The surface we are looking at belongs to a DUF1831 domain-containing protein from Lactobacillaceae. It is a stretch of beta strands bordered by loops, with threonines, asparagines, lysines and exposed methionines among its side chains. A 74-residue minibinder covers it with two helices. All the structures and binding effects here are computed estimates, still in need of experimental confirmation.

Here is the target: MAHLTDQVTGDEQKYTLSPNIKKYSLKDVGFVETNNGNFLFDRPIGDSPYDAKFKLKISIAKDLDKLKMSVTDMTGMTDINISKLKDTDAMIELYQYILDDFIKREILVKN

And here is the starting binder: DEEEAEFLRELLEILKNNYRKMEKIYMNLRKLVKESGGDEELKAIVKLFKKALRTYREIVLTIEFALDELEEEQ

Backbone model:
């Protein structure tokens, strides 16, 4: 079965793949298509543009029917609970700004 | 089933740990390219390592999706 909804650990807001999602929109916002046709978004985030300590990682399956999202360390492999971070107000604002843009572009909808 | 899901969770952690090690090697190779003034043989190795890392990320992603499907069916 498809796994259309996910949330970042430490964020109570869930997000679902938009029913209007298009592959060109993913490429426009910086997703990179993998060899197997999956889409990866991998953006450093932090409290300044010059001091990124974390990544916003969003993965969407090739058939646009599975969503995974997380905030990770810079390797992309260790999940971070954003509710436990300190002094990250600007990073959280950037995180929310990115997701709001994805909503405007009909990639995600809020649950 | 739960036994299959537990196996995939363990495999995923092994693969993630290995990725972290491979990424460190990749970063060191990039540093060597820079220190060598852009040696072409080292650049070729770095390019192959970058492709290997991309393939490894796809393996991790594929297992993550498979694990999600098993957990949804429970």
């Amino acid at each position: 079965m498809a796994h259309l909804t996910d949330q970042v650990t430490g964020d109570e807001q869930k997000y679902t793949l938009s029913p209007n999602i298009k592959k060109y929109s993913l490429k426009d916002v910086g997703f990179v298509e993998t060899n197997n046709g999956n889409f990866l978004f991998d953006r450093p985030i932090g409290d300044s543009p010059y001091d990124a300590k974390f990544k916003l990682k969003i993965s969407i399956a090739k058939d646009l029917d599975k969503l995974k999202m997380s905030v990770t360390d810079m390797t992309g492999m260790t999940d971070i609970n954003i509710s436990k971070l300190k002094d990250t107000d600007a990073m959280i604002e950037l995180y929310q700004y990115i997701l709001d843009d994805f909503i405007k572009r009909e990639i995600l909808v809020k649950n | 089933d739960e036994e299959e899901a537990e196996f995939l969770r363990e495999l995923l952690e092994i693969l993630k740990n290995n990725y972290r090690k491979m990424e460190k090697i990749y970063m060191n190779l990039r540093k060597l390219v820079k220190e060598s003034g852009g040696d072409e043989e080292l650049k070729a190795i770095v390019k192959l390592f970058k492709k290997a890392l991309r393939t490894y990320r796809e393996i991790v992603l594929t297992i993550e999706f498979a694990l999600d499907e098993l957990e949804e069916e429970q």

The binder's first helix lies against the target loop carrying T75, M77 and T78. Its second helix crosses the strands, from the target's T34, N38 and D42 toward K66, K68 and the N-terminus. Each variant is built on the current lead, the best design so far, and compared with it.

## Variant 1: L61D and E72F

We begin with two mutations in the second helix, L61D and E72F, and the variant is predicted to associate far less readily than the starting design. Originally, binder L61 rests on the target's N38 and S59, and binder E72 on its M1. Now no reliable bound arrangement emerges, so we have no new contacts to inspect. Burying a charge in place of leucine is a plausible cause, but we cannot separate the two mutations.

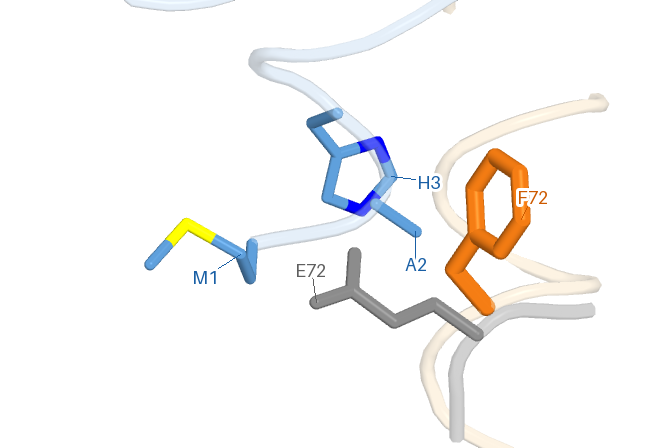
E72F beside target M1, A2 and H3, with the old side chain in gray, the new one in orange and target residues in blue. Throughout, dashed lines are the polar contacts of just the one model drawn; only those that persist from model to model count as bonds in the text.

## Variant 2: L61V

For L61V alone, the predicted outcome is a loss of affinity. The shorter valine leaves the target's N38 and S59 and touches L40 instead. Nearby, binder E58 loses its hydrogen bonds to target T34 and the backbone of N36. A few contacts form elsewhere, but apparently they do not compensate in this setting. We keep the starting design.

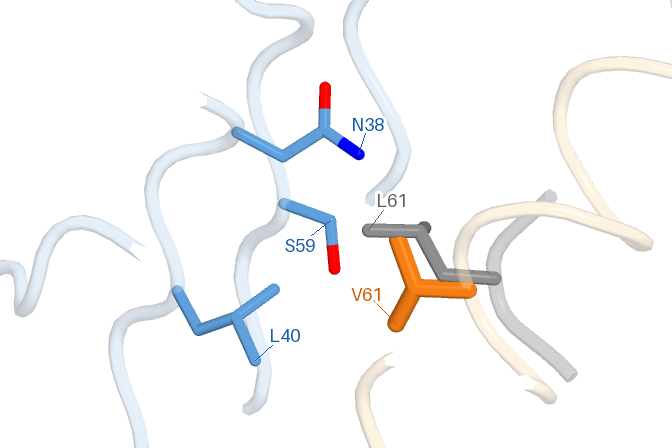
L61V with target N38, L40 and S59.

## Variant 3: E23F

Adding E23F to the first helix should make binding tighter. The glutamate only grazes the target's M74 and T75, whereas phenylalanine lies against both. An aromatic ring is a natural partner for a methionine and a threonine's methyl group, which probably explains the gain. Binder Y19 also reaches target T75, and binder R57 reaches L40 and M77, although binder E58 gives up two hydrogen bonds. This becomes the current lead.

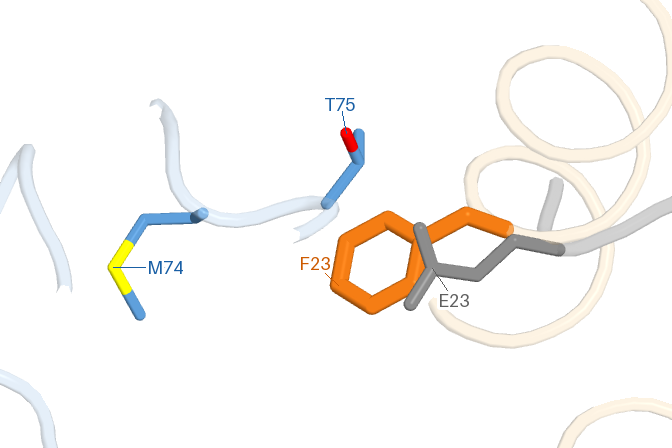
E23F with target M74 and T75.

## Variant 4: I59T and T62D

The pair I59T and T62D, in the second helix, is predicted to be beneficial for binding. Binder position 59 has no lasting contact with the target before or after. At 62, threonine offers a hydrogen bond to target N36; aspartate bonds to T34, N38 and the backbone of N36, while nestling against T34 and N36. A carboxylate suits this cluster of hydrogen-bond donors, so T62D is the likelier contributor, though the two arrive together. We carry both forward.

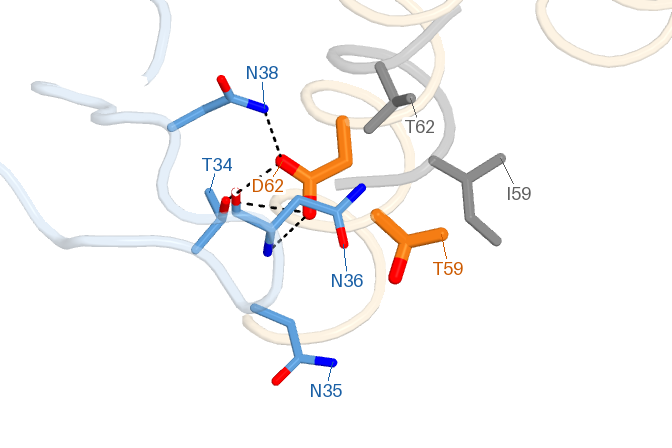
T62D and I59T, with target T34, N35, N36 and N38.

## Variant 5: Y19I

With Y19I introduced into the first helix, the computed affinity holds about steady. Tyrosine touches the target's T75 and M77. Isoleucine keeps only M77, while binder R20 picks up T75. It seems a smaller hydrophobic side chain can serve here, but with no gain the current lead keeps its tyrosine.

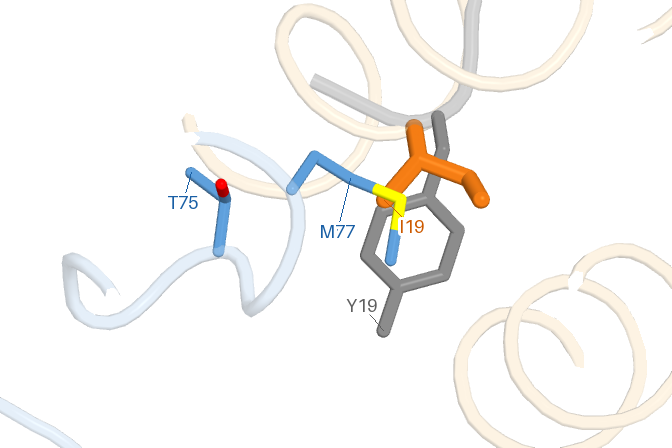
Y19I with target T75 and M77.

## Variant 6: E41G

The E41G variant is expected to associate about as readily as the current lead. Neither residue at this position in the second helix keeps any contact with the target. Glycine can destabilize a helix, but no cost is apparent here. The mutation is not kept.

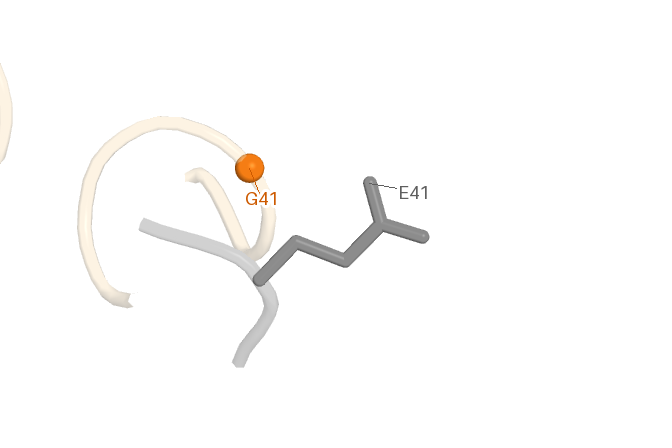
E41G, with no target residue near enough to be drawn.

## Variant 7: F23M and E64R

Next come F23M and E64R, and the prediction is a loss of affinity. Methionine at binder position 23 keeps target T75 but lets go of M74. In the second helix, binder E64 only brushes the target's K57; arginine lies against target K68 and brings a positive charge close to K57. Poorer coverage of the loop, charge repulsion, or both could be responsible. We keep neither mutation.

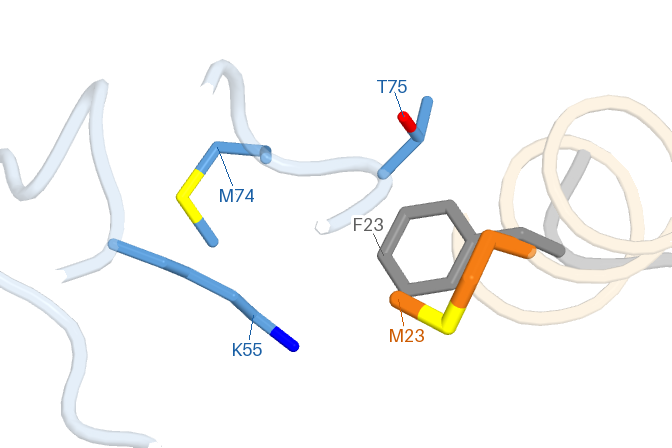
F23M with target K55, M74 and T75.

## Variant 8: F23Y

Putting F23Y into the binder should leave binding much the same. Tyrosine covers the target's M74 and T75 as phenylalanine does, and adds a hydrogen bond to the backbone of M74. That bond may simply replace one with water, suggesting that the ring does the useful work. F23 stays.

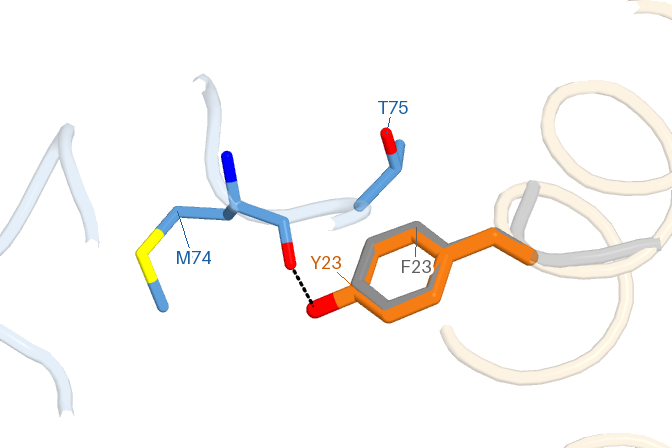
F23Y with target M74 and T75.

## Variant 9: Y19L and F65Q

Together, Y19L and F65Q are predicted to be very harmful to binding. In the current lead, binder Y19 touches target T75 and M77, and binder F65 spreads across the target's N38, S59, I60, A61, K66 and K68. The variant yields no dependable model of the complex. Since isoleucine is tolerated at 19, suspicion falls on replacing that broad ring at 65 with polar glutamine, though neither mutation is tested alone. Both are dropped.

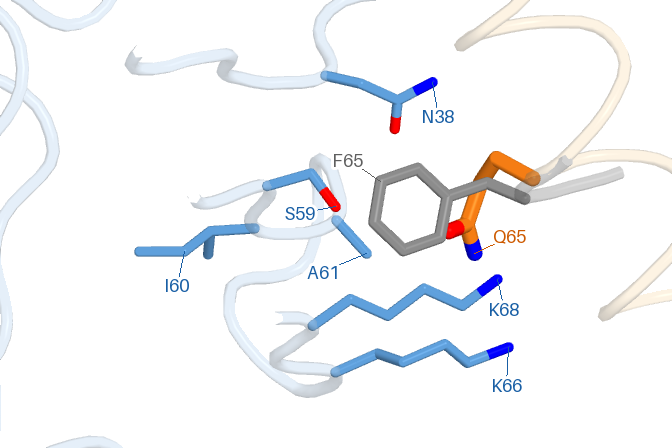
F65Q with target N38, S59, I60, A61, K66 and K68.

## Variant 10: Y19D

With Y19D in place, the computed affinity falls sharply. Aspartate still touches target M77 but loses T75. Binder F23 also slips off M74, and binder R57 loses L40 and its salt bridge to D42. Isoleucine at 19 loses T75 too, without penalty, so the likely trouble is a charge, stripped of water, against a hydrophobic patch. We stay with Y19.

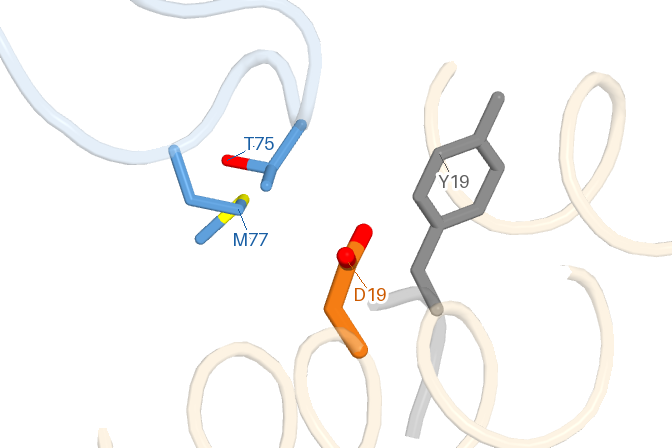
Y19D with target T75 and M77.

## Variant 11: F23Y and E72Y

The variant combining F23Y and E72Y is modelled as associating less readily than the current lead. Binder Y23 still covers target M74 and T75. Near the end of the second helix, binder E72 has a salt bridge to target K66, which tyrosine trades for contact with M1 and H3. Because F23Y alone is neutral, this points to E72Y, and suggests the charge pair is worth more than the new packing. Neither is kept.

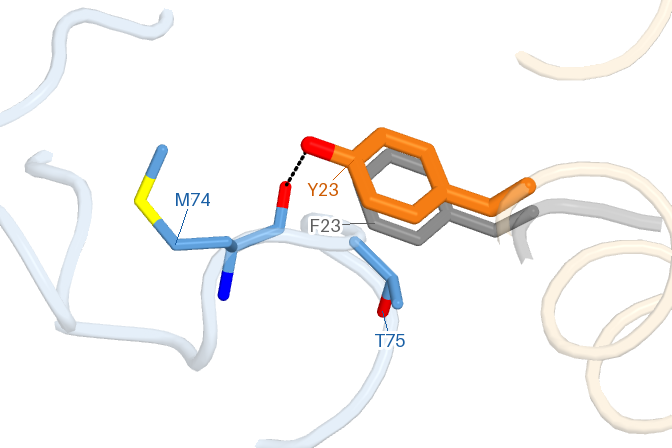
F23Y with target M74 and T75.

## Variant 12: D62N

For D62N, the predicted result is a loss of affinity. Asparagine is nearly the same shape as aspartate, yet of its contacts with target T34, N36 and N38, only the hydrogen bond to N38 survives. Binder E72 also loses its salt bridge to K66. Presumably the site prefers two charged acceptor oxygens to a neutral amide. D62 stays.

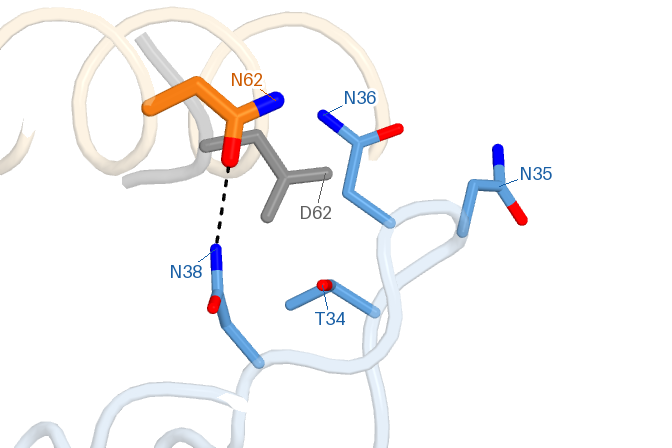
D62N with target T34, N35, N36 and N38.

## Variant 13: L61V

Adding L61V to the current lead should make binding tighter. Leucine now touches the target's L40 and S59; valine keeps just L40, and binder R57 loses its contact with L40. These contacts do not explain the gain. Notice that the same mutation is unfavorable in the starting design, which lacks E23F, I59T and T62D. Perhaps, with binder D62 holding the region around target T34, a smaller neighbor fits better. This variant becomes the current lead.

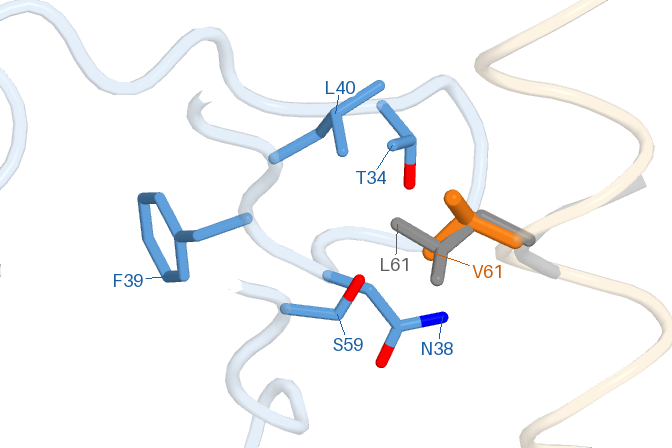
L61V with target T34, N38, F39, L40 and S59.

## Variant 14: D62S

D62S is predicted to be severely harmful to binding. Serine makes hydrogen bonds to target N36 and N38, but loses aspartate's bonds to T34 and the N36 backbone, along with its close packing. The salt bridge from binder E72 to target K66 goes again. As with asparagine, a neutral polar group seems unable to replace the carboxylate, so we keep D62.

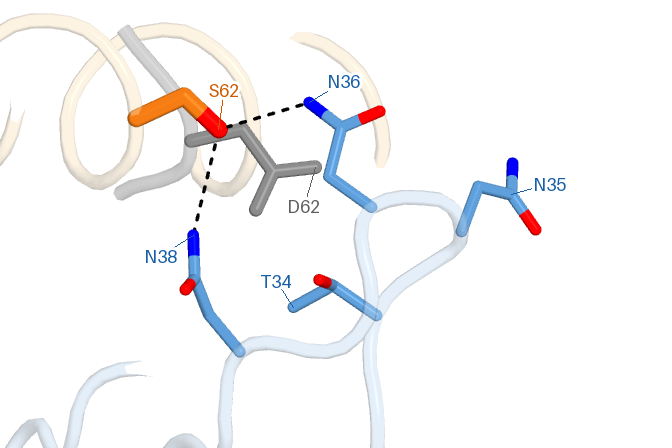
D62S with target T34, N35, N36 and N38.

## Variant 15: R57T

With R57T introduced into the second helix, the expected affinity is essentially unchanged. Arginine forms a salt bridge with target D42, but also sits near the positive K55. Threonine removes both interactions and keeps the contact with target M77. The attraction and repulsion may roughly cancel. R57 stays.

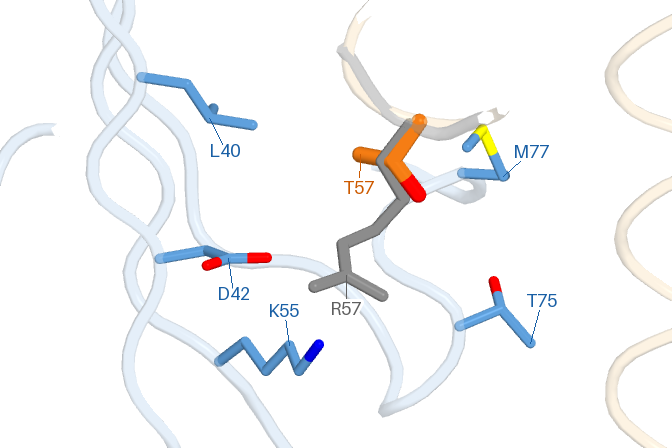
R57T with target L40, D42, K55, T75 and M77.

## Variant 16: K31R

The K31R variant should associate about as readily as the current lead. This swap in the first helix preserves the charge, and neither side chain has a persistent contact with the target. We leave K31 as it is.

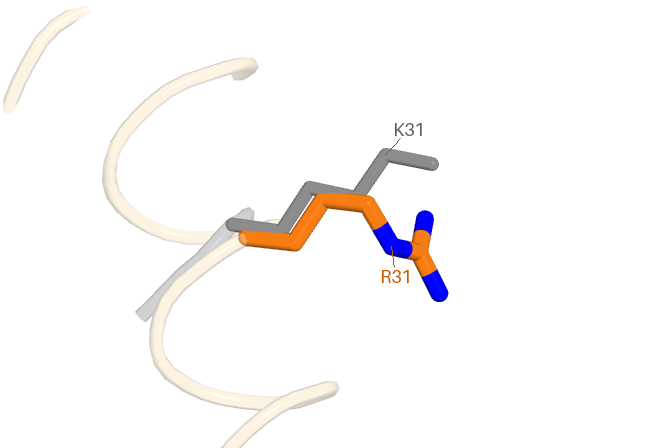
K31R, with no target residue within drawing range.

## What this target wants

The best design overall is variant 13, carrying E23F, I59T, L61V and T62D. It is predicted to bind far better than the starting design, with a confidently modelled interface.

Its sequence is: DEEEAEFLRELLEILKNNYRKMFKIYMNLRKLVKESGGDEELKAIVKLFKKALRTYRETVVDIEFALDELEEEQ

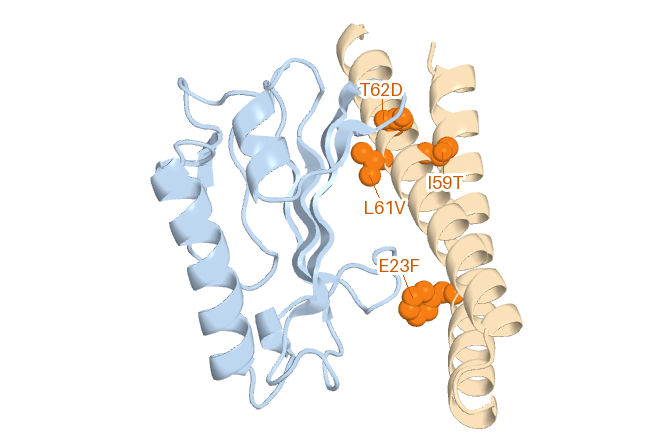
The whole final complex, with the target in pale blue, the binder in pale orange and the side chains that differ from the start as orange spheres.

So what do the predictions favor? Over the target's M74, T75 and M77, they favor hydrophobic cover: an aromatic ring at binder position 23, either phenylalanine or tyrosine, and tyrosine or isoleucine at 19. Binder K16, R20 and V60 also surround M77, though their roles are untested.

At the target's T34, N36 and N38, they favor aspartate at binder position 62, ahead of asparagine and far ahead of serine. Beside it, position 61 suits a hydrophobic residue facing target L40, with valine preferred only once the other retained mutations are present. Binder F65 makes the broadest contact and looks worth preserving, although it is never changed alone. The target's K62, K66 and K68 pair with binder E69, E72 and D68 respectively, so acids suit that end of the helix.

The predictions argue against aspartate at binder position 19 and against trading the acid at 72 for tyrosine. More tentatively, from paired mutations, they discourage a charge at 61, glutamine at 65, methionine at 23 and arginine at 64. The substitutions tried at 31, 41 and 57 make little difference.